# Fitting a minibinder to an AraC family regulator

The surface this binder covers is mostly helical, with exposed leucine, valine and aromatic side chains, scattered polar groups, and a short loop whose backbone is open to hydrogen bonding. It belongs to an AraC family transcriptional regulator from Chryseobacterium. The binder, an 89-residue miniprotein, meets it mainly through its second and third helices.

Target sequence: MDAHLHIDHKNDPKEHLESVSLVNRFTVILQRDYKTEKKVSHYADQLRVSSRKLTDMTEFVYGKSAKQMIIEKVTFECEKAIKFSSKTLSEIAFDLGFKDEGNFSNFVKKHSGKKPSDMREIAGKI

Starting binder sequence: MKSREEELKEFFVWLLREKPDELLEAFRAFNRRRPIPWEESYYVVSLIAYALAGEKLSDEAVEEAWERLKGSPELMEMMEELLEEYRRR

A model of the two together, with the target as the first chain:
């Protein structure tokens, strides 16, 4: 049959449904793999679409690129672990797939605007 | 006299059924400025996109979307902002 690619999506109801379906599947895979797989290409490959197609669909549904959605998922999980677990920052970094605590701290500061230690100071300090 | 919550629910349901494109764009704009975890917004955003696709939304789906929206401070804030904007038109 015809390919789903290269169709103008703005006024095609079928493409809206396909976008929602694709993005919902993307979020399922993201929930499964975010700790170890942080590249858009991993998720696009799993969904059997190009990275561009995946990002077009995430932009339509969420107003964000697939890369942004991955970054935001990882950031939210970092914040949760920092705020609500008793693990050391080094343990959290390892659990969430960061190379080391420095890499983790830089990521968190860049994407949440706060150092991990500052977030931990509020969330049930010693 | 309607409570603010009842007013927001009626506004949300009306947008979802009559102006889903405006609701989706309001969500996208808010979400760019103030990111909402997709786990929090997933059901509501999917339902808006189904409405845009021309799917008929059951009363049950609409009620569930409202309950999820109501449970999200960010989505409620988005709805408050949109209602205020709409009243200035």
């Amino acid at each position: 049959m015809d390919a789903h690619l290269h169709i103008d999506h703005k006024n095609d109801p079928k493409e809206h449904l396909e976008s929602v379906s694709l993005v919902n599947r993307f979020t399922v895979i993201l929930q499964r793999d975010y700790k170890t797989e942080k590249k858009v290409s991993h998720y696009a490959d799993q969904l059997r679409v190009s990275s561009r197609k995946l990002t077009d669909m995430t932009e339509f549904v969420y107003g964000k690129s697939a890369k942004q959605m991955i970054i935001e998922k990882v950031t939210f999980e970092c914040e949760k672990a920092i705020k609500f677990s008793s693990k050391t920052l080094s343990e959290i970094a390892f659990d969430l797939g960061f190379k080391d605590e420095g890499n983790f701290s830089n990521f968190v500061k860049k994407h949440s605007g706060k150092k991990p230690s500052d977030m931990r100071e509020i969330a049930g300090k010693i | 006299m309607k409570s603010r919550e009842e007013e927001l629910k009626e506004f949300f349901v009306w947008l979802l059924r009559e102006k889903p494109d405006e609701l989706l764009e309001a969500f996208r704009a808010f979400n760019r400025r103030r990111p909402i975890p997709w786990e929090e917004s997933y059901y509501v955003v999917s339902l808006i996109a189904y409405a845009l696709a021309g799917e008929k939304l059951s009363d049950e789906a609409v009620e569930e979307a409202w309950e999820r929206l109501k449970g999200s401070p960010e989505l409620m804030e988005m709805m408050e902002e949109l209602l205020e904007e709409y009243r200035r038109r």

Every structure and effect on binding here comes from a structure prediction model, so each is a presumably sensible estimate and none is a measurement. Each design modifies the current lead, the best design so far, beginning with the starting binder. Target residues are marked as such, and all others belong to the binder.

## Ala53Ser

What does Ala53Ser do in helix 3? Predicted affinity falls. Alanine rests against target Pro13 and Leu17, whereas serine keeps only the leucine contact. A hydroxyl is probably a poor match for these nonpolar neighbours, and Ala53 stays.

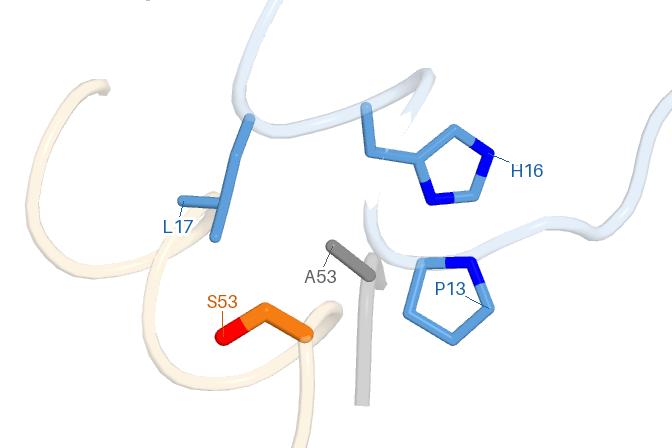
Ala53Ser beside target Pro13, His16 and Leu17, with the old side chain gray, the new one orange and target residues blue. Dashes in these pictures mark polar contacts in a single prediction; a bond that most other predictions lack is treated as absent in the text.

## Asn31His

How does Asn31His fare in helix 2? It is predicted to bind far worse and is dropped. Asparagine hydrogen-bonds to the backbone of target Tyr62 and to target Lys64. The histidine design cannot be placed reliably, so its contacts are unknown, but a ring may be unable to reproduce the small amide's bonding geometry.

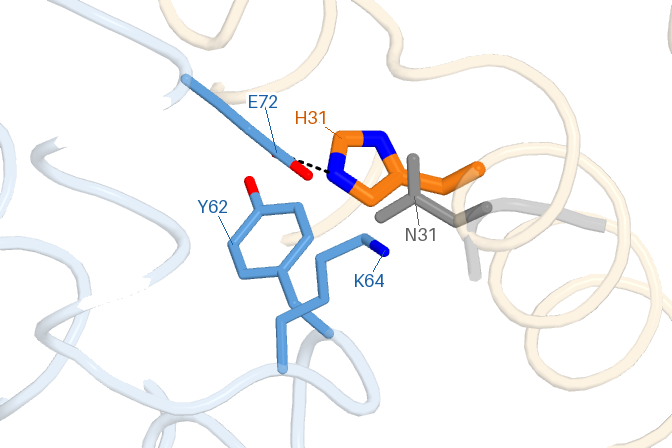
Asn31His with target Tyr62, Lys64 and Glu72.

## Asn31Tyr

What about Asn31Tyr at the same site? It ranks worse, leaving the starting binder as the current lead. Tyrosine lies against target Tyr62 but makes none of asparagine's hydrogen bonds. Arg34 and Ile36 gain contacts, while Phe27 and Trp38 lose theirs with target Tyr62, and Pro37 leaves target Phe76. The new contacts apparently do not repay the losses.

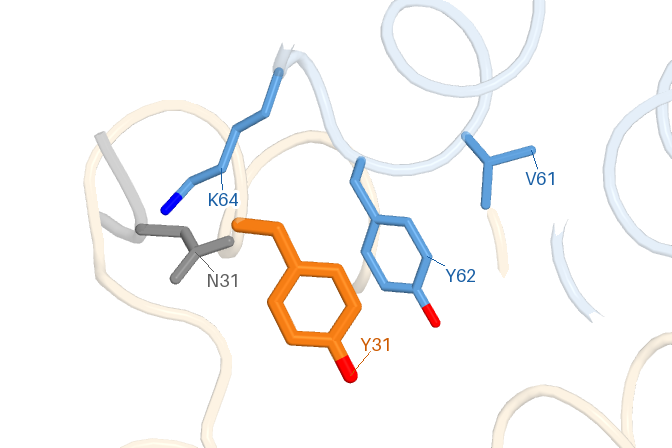
Asn31Tyr with target Val61, Tyr62 and Lys64.

## Arg28Phe

What follows when Arg28Phe puts an aromatic ring on helix 2? The result is a large predicted loss, so Arg28 stays. Arginine touches target Phe60 and Gly63 and hydrogen-bonds to the former's backbone. A phenyl ring cannot supply that bond, which may be why no dependable binding arrangement emerges.

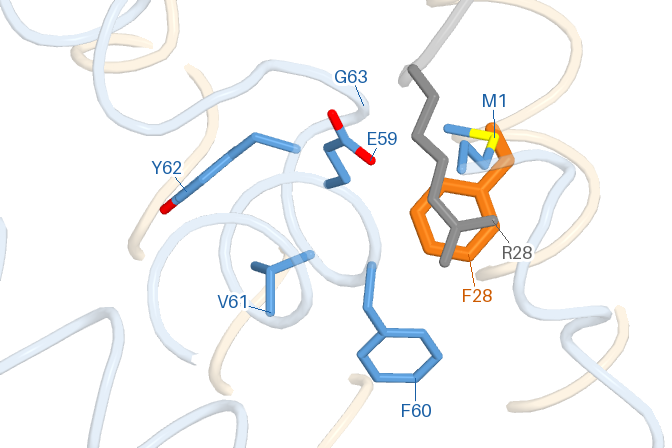
Arg28Phe near target Glu59, Phe60, Val61, Tyr62 and Gly63.

## Ala49Gly

What happens when Ala49Gly removes a methyl group from helix 3? Predicted affinity rises sharply, and this design becomes the current lead. Alanine presses on target Val20, while glycine only grazes that area, and the binder shifts. Leu24 now reaches target Val20, the Ile36 backbone hydrogen-bonds to target Lys64, and Trp38 bonds to the backbone of target Met69. Asn31 and Pro37 give up some contacts.

Glycine usually costs a helix stability, but here the freed space may let the binder settle more favorably.

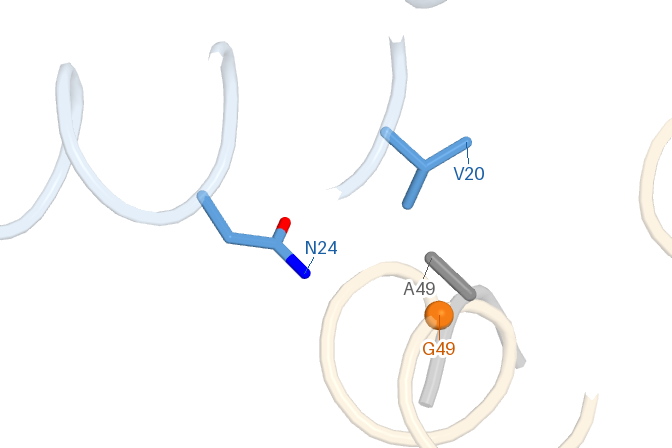
Ala49Gly with target Val20 and Asn24, the old binder overlaid on the new pose.

## Phe27Trp, Glu39Ile and Gly49Thr

How do Phe27Trp, Glu39Ile and Gly49Thr act together? Predicted affinity is about unchanged, and none is kept. Trp27 retains contact with target Tyr62 and adds a hydrogen bond to the backbone of target Val61. In helix 3, Ile39 trades a salt bridge with target Lys73 for packing and removes a negative charge near target Glu77. Thr49 touches target Val20 and bonds to target Asn24, while the recent Leu24 and Ile36 contacts disappear. Gains and losses may cancel, but the individual effects cannot be separated.

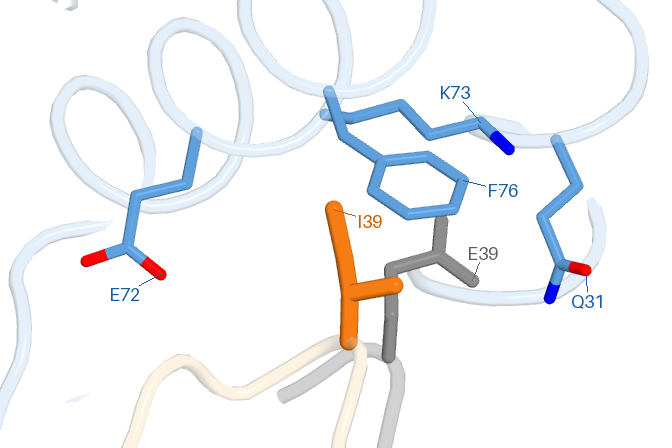
Glu39Ile with target Gln31, Glu72, Lys73 and Phe76.

## Leu24Ile, Glu25Arg and Trp38Tyr

Where do Leu24Ile, Glu25Arg and Trp38Tyr leave the design? It ranks worse and is set aside. In helix 2, Ile24 loses leucine's contact with target Val20, and Arg25 finds no lasting partner. In helix 3, Tyr38 hydrogen-bonds to the backbone of target Thr27 and Gln31 but lacks tryptophan's contacts with target Met69 and Glu72. Losing the broad indole ring may matter, though the other changes and a shifted pose cloud the cause.

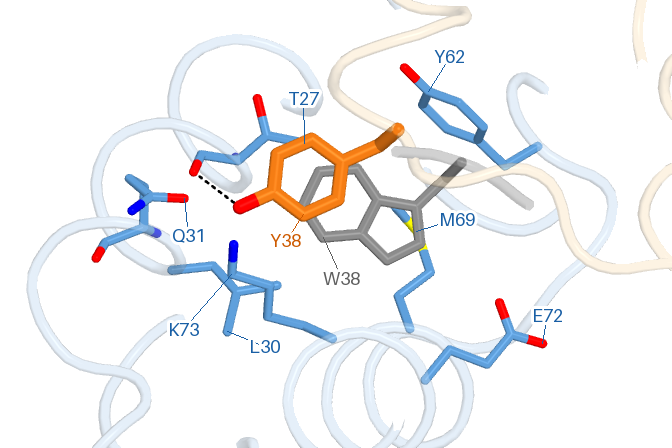
Trp38Tyr among target Thr27, Leu30, Gln31, Tyr62, Met69, Glu72 and Lys73.

## Asp21Phe

What does Asp21Phe do at a helix 2 position with no regular target partner? It is expected to hurt badly and is not kept. Phenylalanine reaches target Lys10, while the Trp38 backbone loses its hydrogen bond to target Glu72. These modest differences do not readily explain so large a drop.

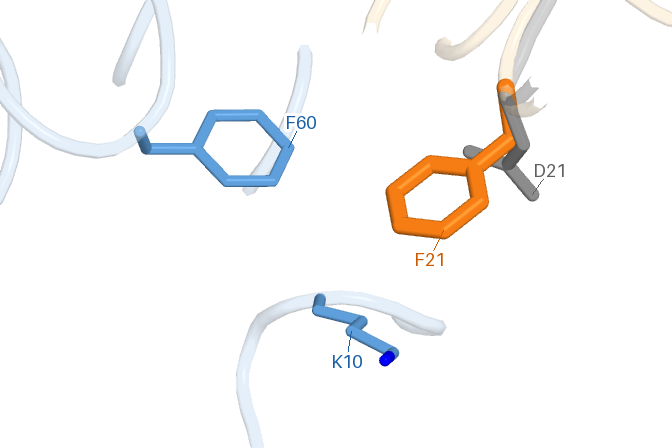
Asp21Phe with target Lys10 and Phe60, the old binder overlaid on the new pose.

## Phe27Ala, Val45Trp and Leu52Met

What comes of combining Phe27Ala, Val45Trp and Leu52Met? Predicted affinity falls steeply, and the current lead stands. Phe27 and Val45 both lean on target Tyr62, while Leu52 skims target Leu17 and Val20. The new design has no trustworthy placement. Shrinking one of the tyrosine's partners while enlarging another may spoil the fit, but no single change can be blamed.

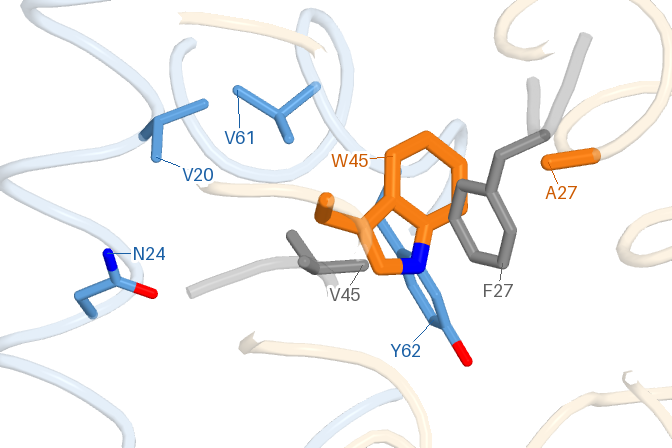
Val45Trp and Phe27Ala with target Val20, Asn24, Val61 and Tyr62.

## Tyr42Glu

How does helix 3 take Tyr42Glu? The design ranks far worse, so Tyr42 remains. Tyrosine's packing against target Gln31 gives way to a hydrogen bond with target Thr27. Leu52 gains a contact, but the backbones of Ile36 and Trp38 lose their bonds to the target. The cost of stripping water from a charged group may add to those losses.

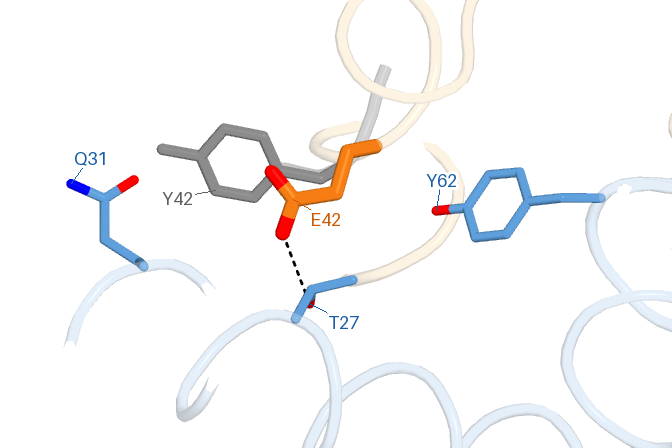
Tyr42Glu with target Thr27, Gln31 and Tyr62.

## Gly49Ser

What is the effect of Gly49Ser? It brings a large predicted loss, and glycine stays. Serine touches target Val20 and Ser46 bonds to target Asn24, but Trp38 parts from target Glu72 and Tyr42 from target Gln31. Like alanine, serine may prop the binder in a less favorable position. Size is not an absolute rule, however, since threonine is tolerated alongside other changes.

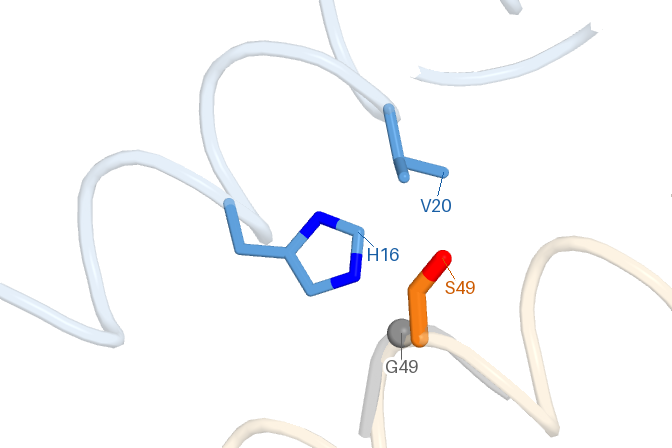
Gly49Ser with target His16 and Val20, the old binder overlaid on the new pose.

## Arg28Trp, Asn31His and Ser46Leu

How does a design with Arg28Trp, Asn31His and Ser46Leu compare? It is predicted to bind far worse and is discarded. Arg28 and Asn31 hydrogen-bond to the target backbone, whereas Ser46 only brushes target Asn24. The replacements' contacts are unknown because the modelled complex is unreliable. The outcome echoes Asn31His alone, without showing what each change contributes here.

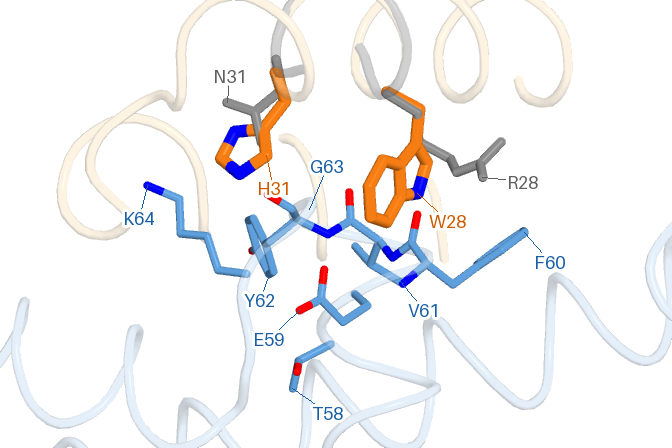
Arg28Trp and Asn31His, overlaid on the earlier pose, with target Thr58 through Lys64.

## Tyr42Ile

What if Tyr42Ile replaces the ring with a branched, nonpolar side chain? Predicted affinity falls, and the change is dropped. Isoleucine sits against target Thr27 in place of target Gln31, and Leu52 picks up target His16. The exchange may simply give a poorer fit, though the contacts do not settle why.

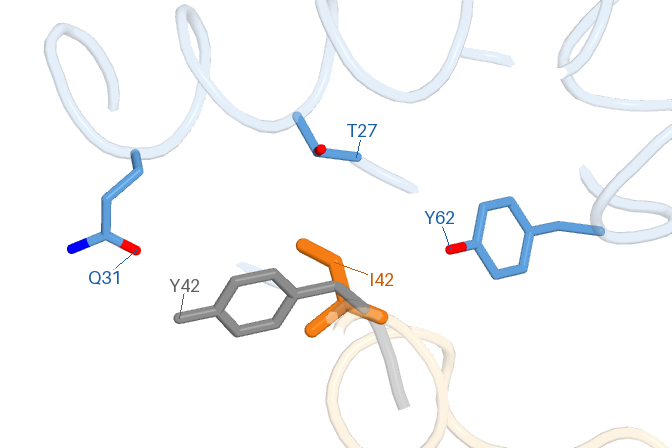
Tyr42Ile with target Thr27, Gln31 and Tyr62.

## Leu24Phe

What does Leu24Phe do on helix 2? It is predicted to bind better and becomes the current lead. Leucine contacts target Val20, whereas phenylalanine spans target His16, Val20, Phe60 and Val61. The larger, flat side chain probably buries more of this mostly hydrophobic patch.

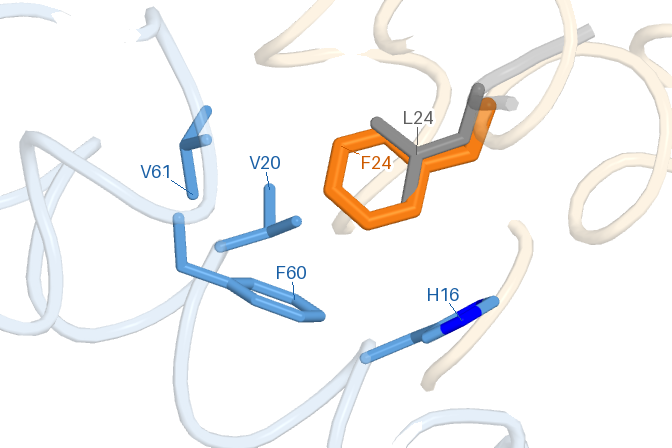
Leu24Phe among target His16, Val20, Phe60 and Val61.

## Asp21Asn, Glu39Met and Ser46Ala

What results from Asp21Asn, Glu39Met and Ser46Ala together? They give a predicted gain, and all three pass into the current lead. Where aspartate hardly reaches target His16, Asn21 hydrogen-bonds to it and nestles against it and target Pro13. Met39 keeps glutamate's contact with target Phe76 and adds target Lys73. Position 46 loses a backbone hydrogen bond to target Asn24.

Replacing two acidic groups with neutral ones that pack more fully is a plausible explanation, but the credit belongs to the set.

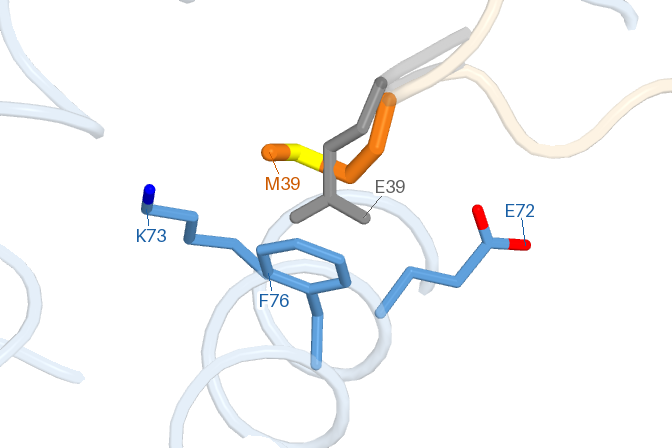
Glu39Met with target Glu72, Lys73 and Phe76.

## Asn31Lys

How does the long, charged side chain of Asn31Lys fare? It is expected to hurt, so asparagine is retained. Lysine lies along target Val61 and Tyr62 without the hydrogen bond to the tyrosine's backbone. As with Asn31Tyr, packing seems a poor substitute for that bond.

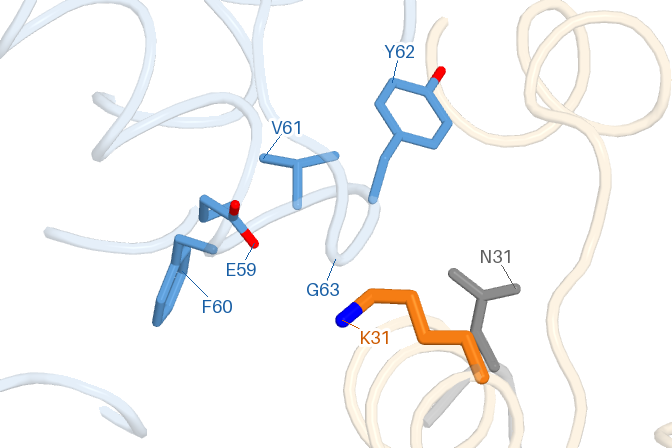
Asn31Lys beside target Glu59 through Gly63.

## Glu22Asp, Ala29Glu and Tyr42Ala

What do Glu22Asp, Ala29Glu and Tyr42Ala add up to? The design ranks about level with the current lead and does not replace it. Positions 22 and 29, in helix 2, have no persistent target contact before or after. Ala42 gives up target Gln31 and only grazes target Tyr62. Unless the other changes compensate, the ring is dispensable, and the predicted losses with glutamate and isoleucine may reflect what those side chains introduce.

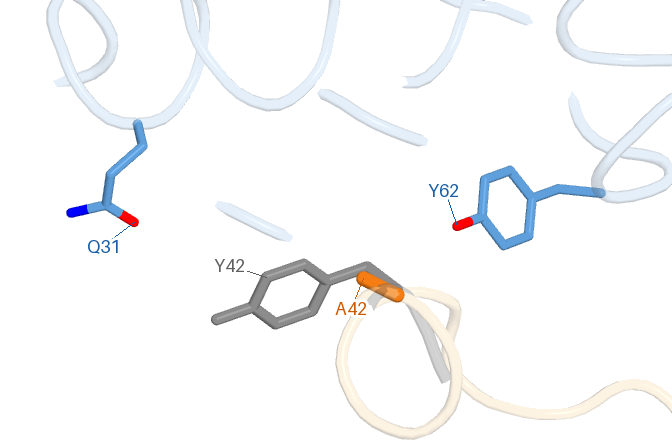
Tyr42Ala with target Gln31 and Tyr62.

## Ala29Glu

What does Ala29Glu do alone? Predicted affinity holds roughly steady, and alanine stays. Neither side chain engages the target consistently, which probably explains the tolerance. Asn21 loses its packing against target His16 at no evident cost.

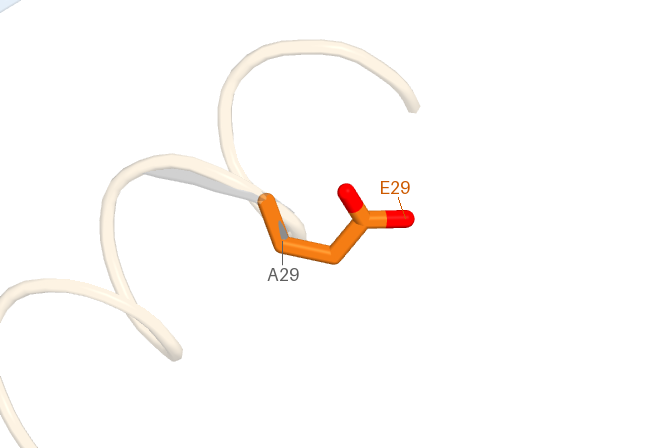
Ala29Glu, with no target residue near enough to draw.

## Phe24Lys, Arg28Lys and Asn31Gly

How does helix 2 respond to Phe24Lys, Arg28Lys and Asn31Gly? The predicted loss is large, and none is adopted. Lys24 keeps only target Phe60 from phenylalanine's patch. Lys28 and Gly31 lack the bonds to the backbone of target Phe60 and Tyr62, although glycine's backbone bonds to target Lys64. The binder shifts, gaining contacts through Arg32, Arg34 and Ile36 as Asn21 and Glu25 lose hydrogen bonds to target His16. Several supports seem to weaken at once, so the cause cannot be narrowed to one.

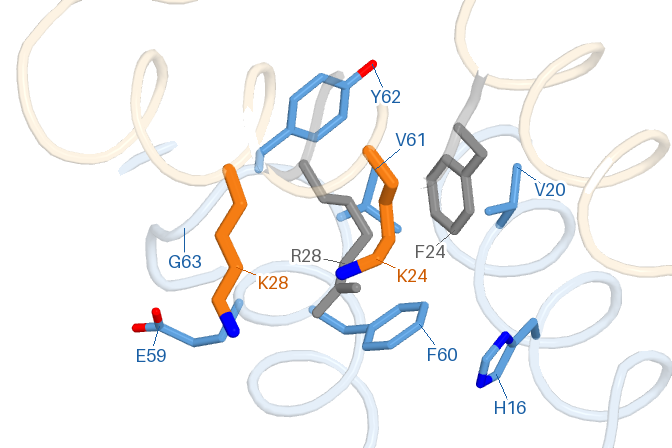
Phe24Lys and Arg28Lys with target His16, Val20 and Glu59 through Gly63.

## What this target wants from a binder

The best design overall carries Asp21Asn, Leu24Phe, Glu39Met, Ser46Ala and Ala49Gly, and its modelled interface is confident. It is predicted to bind far better than the starting binder.

Final binder sequence: MKSREEELKEFFVWLLREKPNELFEAFRAFNRRRPIPWMESYYVVALIGYALAGEKLSDEAVEEAWERLKGSPELMEMMEELLEEYRRR

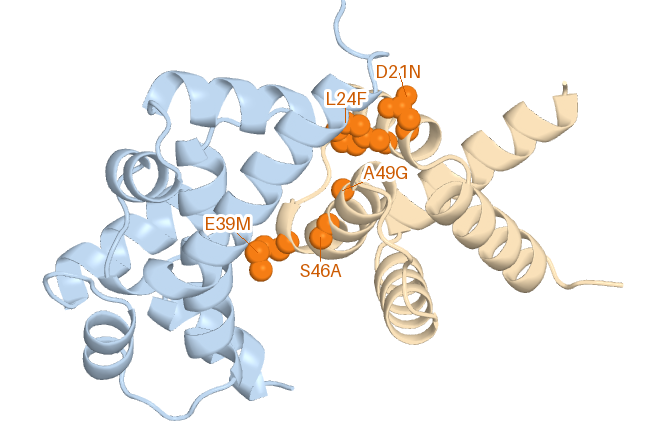
The whole final complex, with the target pale blue, the binder pale orange and side chains that differ from the start as orange spheres.

On helix 2, the predictions favor an aromatic ring at position 24 to cover target His16, Val20, Phe60 and Val61. They also favor Arg28 and Asn31, whose side chains hydrogen-bond to the backbone of target Phe60 and Tyr62. Asn21 and Glu25 supply polar partners for target His16, while the hydrophobic Phe27 joins Val45 of helix 3 against target Tyr62.

On helix 3, they favor glycine at position 49, opposite target Val20, and alanine over serine at position 53, which meets target Leu17 alongside Leu52. Trp38 makes the broadest contact, including target Thr27, Tyr62, Met69 and Lys73, although its contribution is never isolated. The neutral Met39 lies on target Lys73 and Phe76 and is favored as part of a set with Asn21 and Ala46. Position 29 accepts either alanine or glutamate.

The predictions argue against trading the hydrogen bonds at positions 28 and 31 for bulk, and against phenylalanine at 21, glutamate or isoleucine at 42, and alanine or serine at 49. Several of these changes make a new local contact while others disappear, so each is best judged by its effect on the whole modelled interface.